# Reading the surface of Arp2/3 subunit 5-B through a minibinder

A lone histidine sits among the greasy side chains of this binding site, offering a hydrogen bond in otherwise oily surroundings. It belongs to actin-related protein 2/3 complex subunit 5-B, part of the machinery that branches actin filaments. Our binder is a 78-residue helical miniprotein. All structures and binding effects here are computed, and none of these binders has been made or tested.

Target sequence: MAKNTLSSRFRKVDIDEYDENKFVDDQLQEEPAEPQGPDEAEVDSLIRQGELLRAFQSALRNSPVNSKNQVAKERTQAIVLKVLTSFKSNEIEKAVNTLDPNGIDLLMKYIYKGFEKPTENSSAILLQWHEKAFVIGGLGSIVRVLTSRKTV

Starting binder: SSNSESEEEEMELLLEVLIDLAEMLVENMKRDGGEDPEEVVEIFLSYAERIVDEVGMGEYKEEIVSIIKEIMYILLNQ

Backbone model:
Amino acid sequence: MAKNTLSSRFRKVDIDEYDENKFVDDQLQEEPAEPQGPDEAEVDSLIRQGELLRAFQSALRNSPVNSKNQVAKERTQAIVLKVLTSFKSNEIEKAVNTLDPNGIDLLMKYIYKGFEKPTENSSAILLQWHEKAFVIGGLGSIVRVLTSRKTV
Amino acid sequence: SSNSESEEEEMELLLEVLIDLAEMLVENMKRDGGEDPEEVVEIFLSYAERIVDEVGMGEYKEEIVSIIKEIMYILLNQ
């Protein structure tokens, strides 16, 4: 009874029909270094200073989307989640409003990954982030996250 | 086609999204064991009410929340 609900139908649509990265790769002259993730020391320093909006923006820079480097992905997920859980409820909307549409989609990817691999007591704050991102990105942002092959 | 049928399709998709989230939260709770199940249900139902209102589906709110609550308690009893 547990996992044969509607959500397993979304997961079955994990298909190869659409390679979002294919269109971009035609143009590369010199992009040898893959993004290695944000500057963790910078993010940690900003958190300690209480500069949470700047920490948030810094944590989302250089995201290793579609990277082969699983260590960089795991480090980035951890630091992003640390930033998200540092916010108070009334501060989240302002942070989400700093993002452009690509930023909303990126944030949503981290939120969903956070739901899949939670840390202690992260569910409540992740729901609040999801709410504010969802209000802006709509159902389309969720569909794109669930079907995207470019993972964080 | 772009009237009540389209609104009904959008509501069904919203419900599917909310159910998927509820399942993930219940699964997390069963794995970690650190969160109070009743508190998580209350938090999620409150979230679901807000999201339904924010997207303009308030007339479906009672039905959506009732469905989500029932599903979450079924999953918790497994």

The histidine is the target's His130. Around it lie the hydrophobic Phe115, Leu127, Phe134 and Leu139, the acidic Glu131, and a loop running from Lys117 to Asn121. The binder faces this surface with its first two helices, which are joined by a short loop.

Each variant is built from the best design so far, called the reference, and compared with it. Substitutions always refer to the binder.

## L25I

Problem: Can isoleucine stand in for leucine in the binder's first helix?

Solution: L25I lowers predicted affinity. Leu25 rests against the target's Phe115, Ser123 and Leu127, while Ile25 misses Ser123. Isoleucine branches closer to the backbone, which may cost it some reach in this setting. The starting design remains the reference.

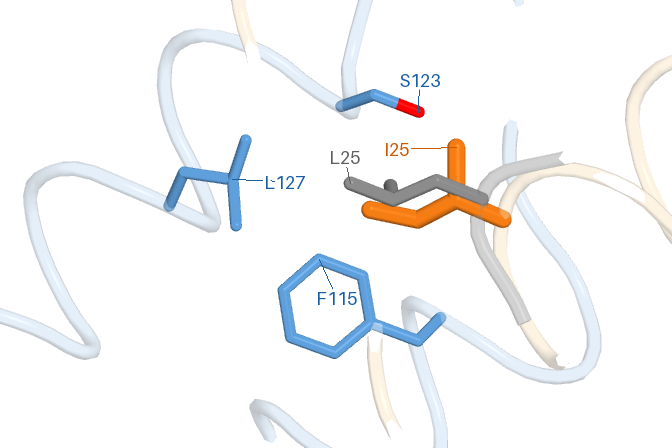
L25I near the target's Phe115, Ser123 and Leu127, with the old side chain in gray, the new one in orange and target residues in blue. Here and below, any dashes link polar atoms that lie close in one sampled model; the description keeps to bonds found in a majority of the models.

## I51V

Problem: What does removing one carbon from the binder's second helix do?

Solution: I51V is less likely to bind, by the model. Both side chains meet the target's Glu131 and Phe134, so the contacts do not explain the difference. Leucine at 25 and isoleucine at 51 both stay.

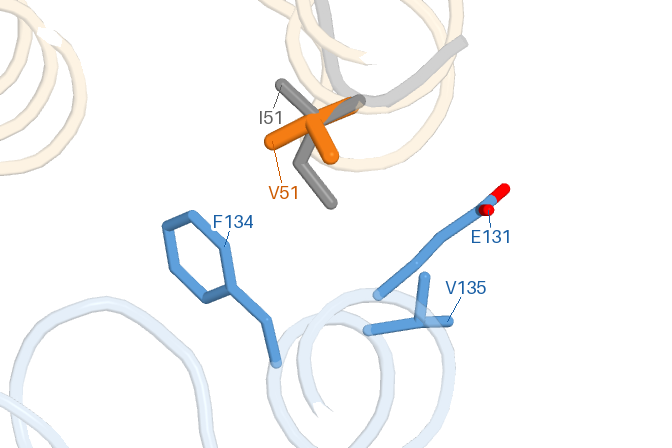
I51V beside the target's Glu131, Phe134 and Val135.

## V55Q

Problem: How does glutamine fare in place of valine, further along the second helix?

Solution: V55Q brings a predicted gain and becomes the reference. Both residues lie against the target's Phe134, so no new partner accounts for it. Glutamine suits a helix better than valine does, and it may lean its methylene groups on the ring while leaving its amide in water.

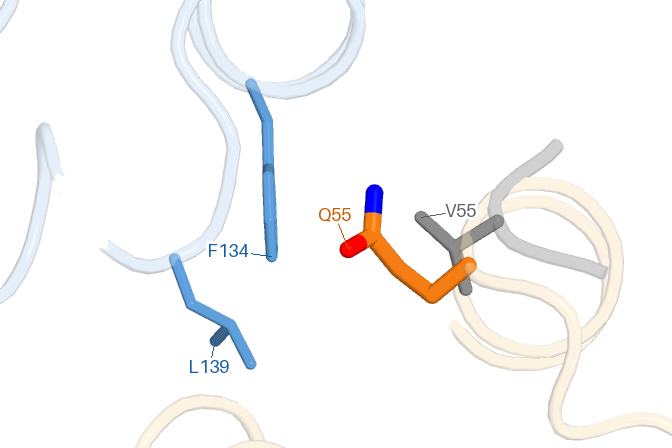
V55Q with the target's Phe134 and Leu139.

## E10K+I51V+E54Q

Problem: What happens when a charge reversal in the first helix joins a smaller side chain and a neutralized acid in the second?

Solution: E10K+I51V+E54Q is predicted to stabilize the complex, and all three substitutions carry forward. The binder's Glu54 sits close to the target's Glu131, an unfavorable pairing of like charges. Gln54 removes that pairing and still touches the target's Val135. Lys10 settles against the target's Leu139, which Glu10 only grazes, while Val51 keeps Phe134 and lets go of Glu131.

Relief of repulsion is a plausible explanation, but the gain belongs to the set. Since I51V alone is a predicted loss, it may simply be a passenger here.

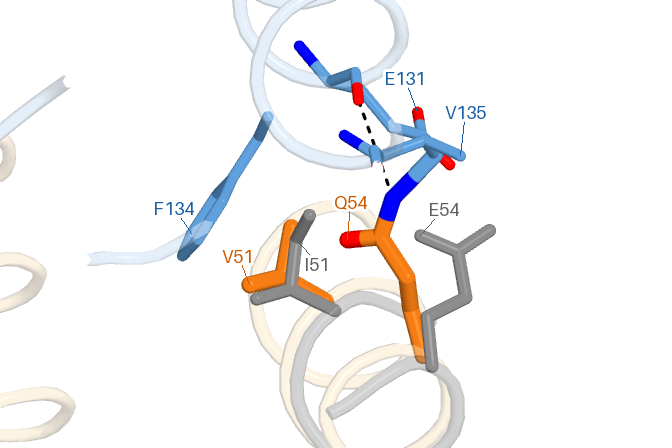
E54Q and I51V near the target's Glu131, Phe134 and Val135.

## V40F

Problem: What does an aromatic ring do early in the second helix?

Solution: Predicted affinity is higher with V40F, our new reference. Val40 has no lasting contact with the target, whereas Phe40 reaches its Leu127. The ring probably covers hydrophobic surface that valine is too short to reach. The gain comes even though the binder's Leu21 loses touch with the target's Tyr112 and His130.

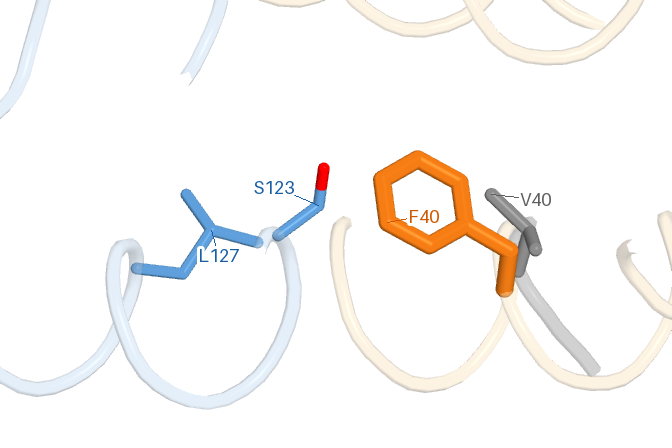
V40F with the target's Ser123 and Leu127.

## E35M+F44W

Problem: How does the binder respond to methionine in its loop and a larger ring in its second helix?

Solution: E35M+F44W gives a large predicted loss and is dropped. Glu35 only brushes the target's Asn121, and Met35 finds no regular partner. Trp44 meets the target's Leu127 just as Phe44 does. The bulkier indole could crowd its neighbors, but the contacts reveal little, and neither substitution can be blamed alone.

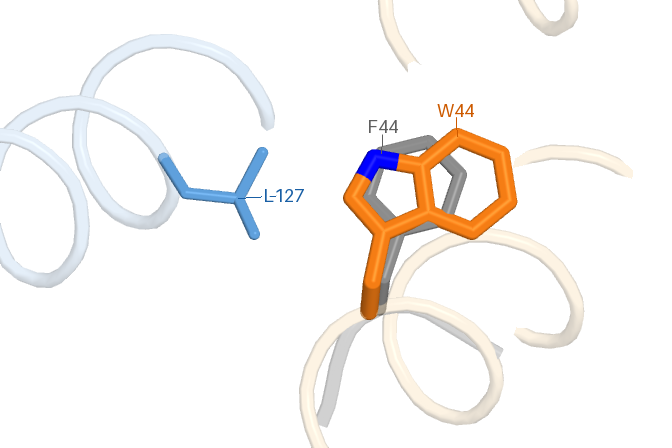
F44W at the target's Leu127, with the old binder laid onto the new pose.

## Y47I

Problem: Can an aliphatic side chain replace the tyrosine in the second helix?

Solution: Y47I is much less likely to bind, by the model. Tyr47 lies against the target's Leu127 and Glu131 and forms a hydrogen bond to His130. Ile47 retains the first two partners but has no polar group to offer the histidine. Losing that bond, along with the broad ring, probably explains the drop. Tyrosine stays.

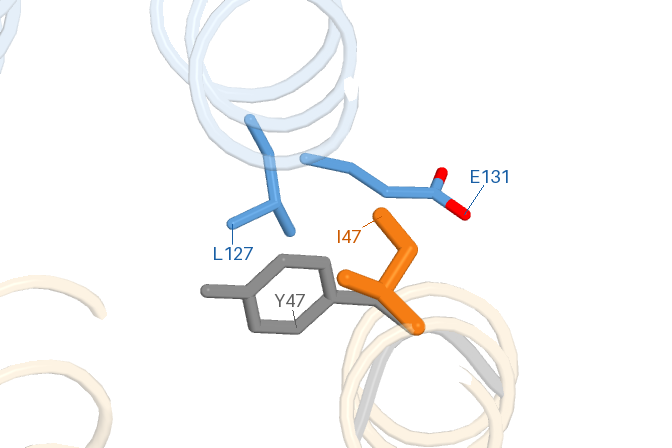
Y47I near the target's Leu127 and Glu131, with the old binder laid onto the new pose.

## L25K+I43V

Problem: What follows from a positive charge in the first helix and a shorter side chain in the second?

Solution: L25K+I43V is predicted to destabilize the complex severely, and the model cannot place the binder with confidence. In the reference, Leu25 nestles against the target's Phe115 and Leu127, while Ile43 hardly reaches Leu127. Burying a lysine among those hydrophobic residues would be costly, making L25K the likelier cause, though the pair is not separated. Neither substitution is kept.

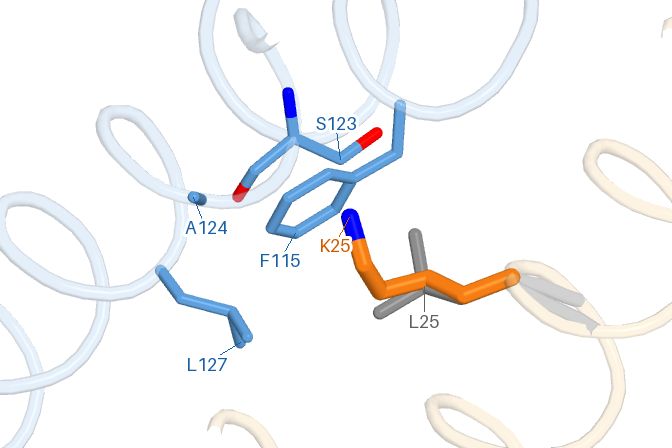
L25K near the target's Phe115, Ser123, Ala124 and Leu127, with the variant laid onto the earlier design's pose.

## K10G+R31M+E35Q

Problem: What if three charged residues in the first helix and loop all become neutral?

Solution: K10G+R31M+E35Q leaves predicted affinity about the same, so the reference holds. Gly10 gives up most of the lysine's contact with the target's Leu139. Met31 loses the arginine's faint touch on Glu116, and Gln35 skims Asn121 much as Glu35 does. These positions seem to contribute little at this stage, unless their effects cancel.

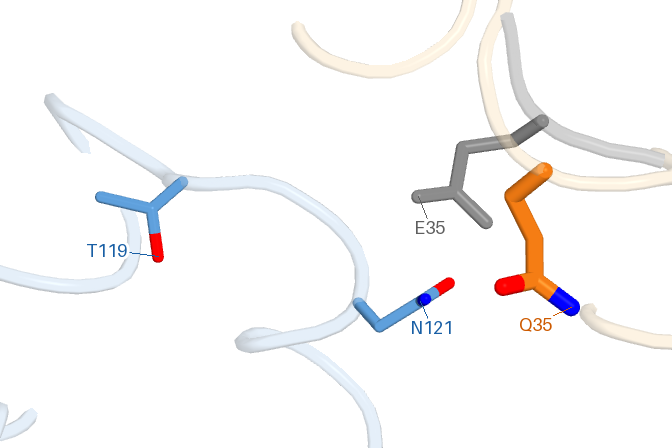
E35Q beside the target's Thr119 and Asn121.

## F44L

Problem: Can leucine do the job of phenylalanine in the second helix?

Solution: F44L comes out as a predicted loss. Leu44 still meets the target's Leu127, and the binder's Leu21 even regains His130, so the contacts alone do not explain it. Phenylalanine may fill the space more snugly, an idea that also fits the earlier variant containing tryptophan. Phe44 is retained.

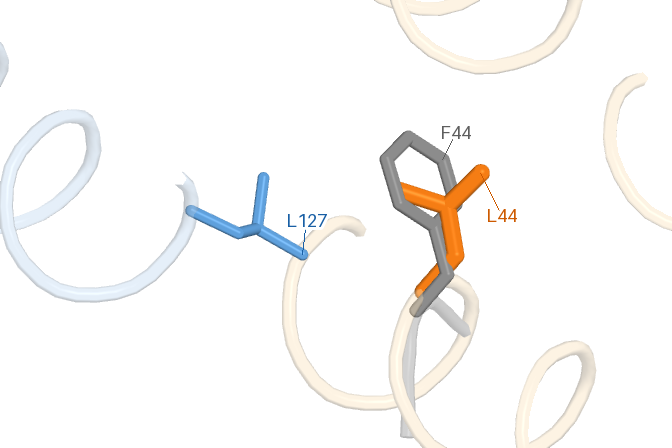
F44L at the target's Leu127, with the old binder laid onto the new pose.

## L13V+G34T

Problem: What comes of trimming a leucine in the first helix while giving a loop glycine a side chain?

Solution: L13V+G34T is more likely to bind, by the model, and takes over as the reference. Val13 keeps the target's Leu139 but loses Val143. Thr34 lies against the target's Pro118 and Thr119, where glycine has no stable contact.

Its neighbors join in. The binder's Asp32 now touches Pro118, and its Glu35 forms hydrogen bonds to the backbone of the target's Ser122 and Ser123. Threonine may steady the loop in a shape that fits the target, although its effect is not isolated from L13V.

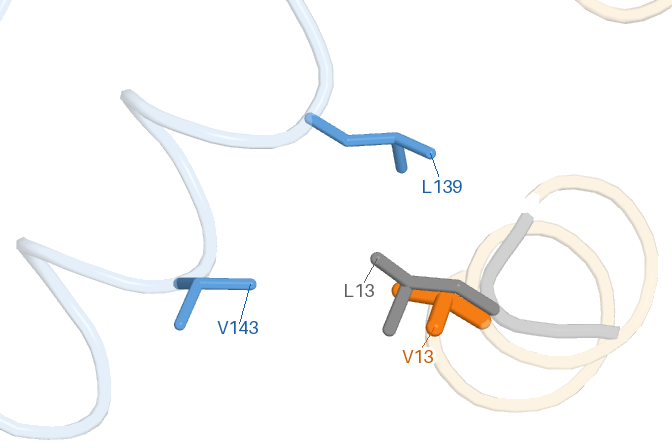
L13V with the target's Leu139 and Val143.

## D32F+Q55V

Problem: How does a ring at the end of the first helix combine with a return to valine in the second?

Solution: Predicted affinity is far lower for D32F+Q55V, which is set aside. Phe32 extends the aspartate's contact with the target's Pro118 to Thr119 and Glu120, and Val55 touches Leu139 as well as Phe134.

However, the whole binder shifts. New contacts form, including a hydrogen bond from its Asn28 to the target's Ser123, but its Leu14 leaves Phe134, Thr34 leaves Pro118, and Arg31 loses a bond to the backbone of Glu116. Either substitution could contribute, and extra local contacts evidently need not make a better overall fit.

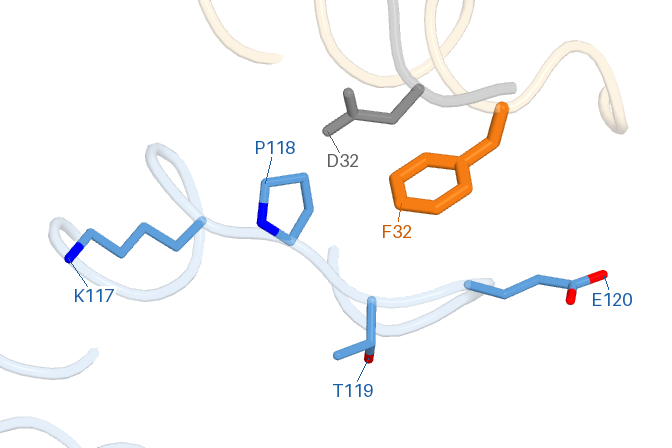
D32F beside the target's Lys117, Pro118, Thr119 and Glu120.

## L25I in the current reference

Problem: How does the isoleucine substitution behave now that its surroundings have changed?

Solution: This time L25I makes little difference to predicted affinity, and leucine stays. Both residues touch only the target's Phe115. Elsewhere, the binder's Leu21 gains His130 while its Phe40 loses Ala124. Leu25 no longer reaches Ser123 in this reference, so the contact that isoleucine previously gave up is already gone, which may explain the different result.

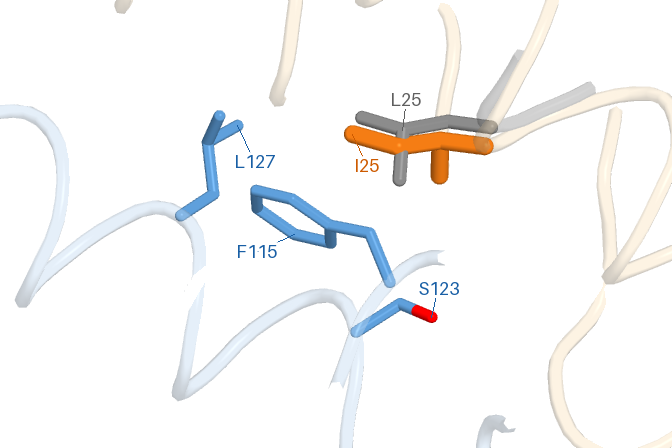
L25I with the target's Phe115, Ser123 and Leu127.

## D32S

Problem: Does it matter if the aspartate ending the first helix becomes serine?

Solution: D32S is roughly neutral, by the model, and is not adopted. Ser32 maintains the contact with the target's Pro118, and the binder's Thr34 adds a hydrogen bond to the backbone of Thr119. The negative charge appears dispensable here.

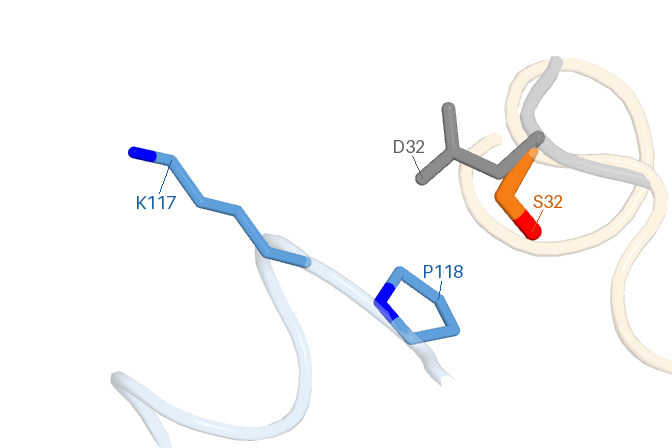
D32S near the target's Lys117 and Pro118.

## T34W

Problem: What does tryptophan do in place of the loop threonine?

Solution: A large predicted loss follows T34W, so threonine remains. Trp34 abandons the target's Pro118 and Thr119 and merely grazes Ala124. The binder's Glu35 also loses Asn121 and its bonds to the backbone of Ser122 and Ser123. The indole is probably too large for the threonine's niche and disturbs the neighboring loop.

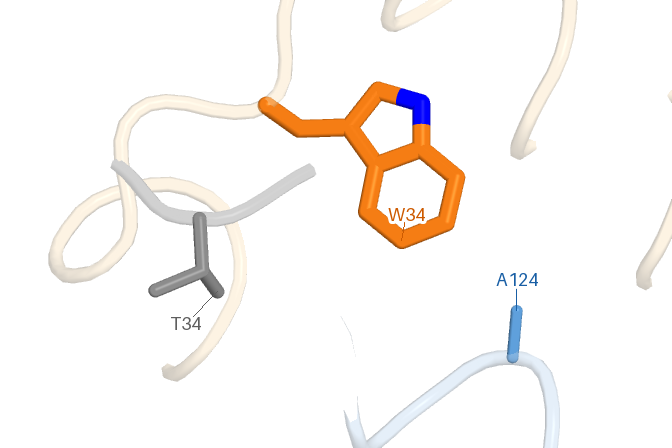
T34W near the target's Ala124, with the old binder laid onto the new pose.

## D32G+E35Q

Problem: What happens when the acids on either side of Thr34 become glycine and glutamine?

Solution: D32G+E35Q is predicted to destabilize the complex and is not kept. Gly32 loses the target's Pro118. Glu35 forms hydrogen bonds to the backbone of the target's Ser122, Ser123 and Ala124 and to the Ser123 side chain, while Gln35 only brushes Asn121. The binder's Thr34 also slips off Pro118 and Thr119, and its Phe40 off Ala124.

A carboxylate is well suited to the exposed backbone NH groups at the start of a helix. That could explain why E35Q is tolerated in the earlier combination, before these bonds form, though glycine's flexibility may also matter here.

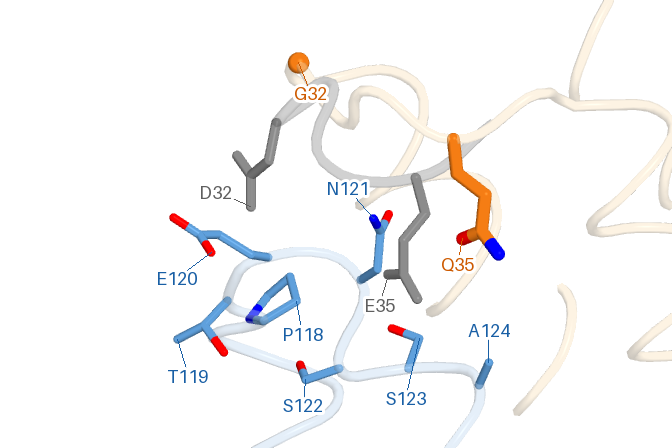
E35Q and D32G along the target's stretch from Pro118 to Ala124.

## What this target wants

The best design is the reference established by L13V+G34T. It carries E10K+L13V+G34T+V40F+I51V+E54Q+V55Q, has a confidently modelled interface, and is far more likely to bind than the start, by the model.

Final binder: SSNSESEEEKMEVLLEVLIDLAEMLVENMKRDGTEDPEEFVEIFLSYAERVVDQQGMGEYKEEIVSIIKEIMYILLNQ

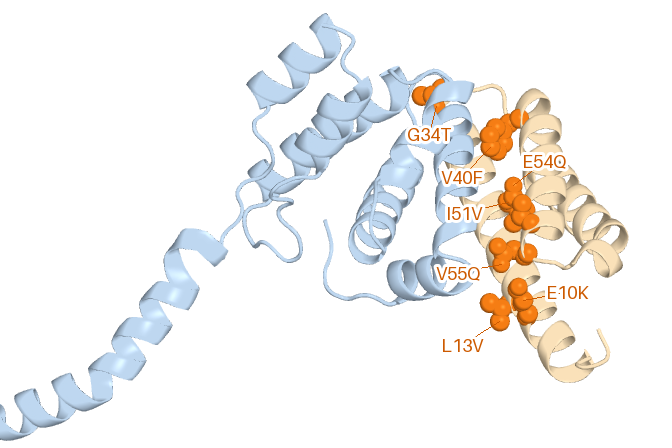
The whole final complex, with the target in pale blue, the binder in pale orange and side chains that differ from the start as orange spheres.

The predictions favor a hydrophobic face along the first helix. The binder's Val13, Leu14 and Val17 cover the target's Leu139, while Leu21, Met24 and Leu25 gather around Phe115, whose backbone bonds to the binder's Asn28. Of these positions, only 13 and 25 are varied here.

On the second helix, the model prefers phenylalanine at 40 and 44 against the target's Leu127, and tyrosine at 47 for His130. Near the target's Glu131, the favored arrangement pairs the binder's Arg50 salt bridge with a neutral, hydrogen-bonding Gln54. Glutamine beats valine at 55, beside the target's Phe134.

Around the loop, the predictions favor a small polar residue at 32, a compact threonine at 34, and glutamate at 35 to cap the target helix beginning at Ser122. They argue against bulk at 34 and losing the tyrosine at 47. Less directly, since the evidence comes from combined substitutions, they discourage a charge at 25, an acid at 54, a ring at 32 and tryptophan at 44.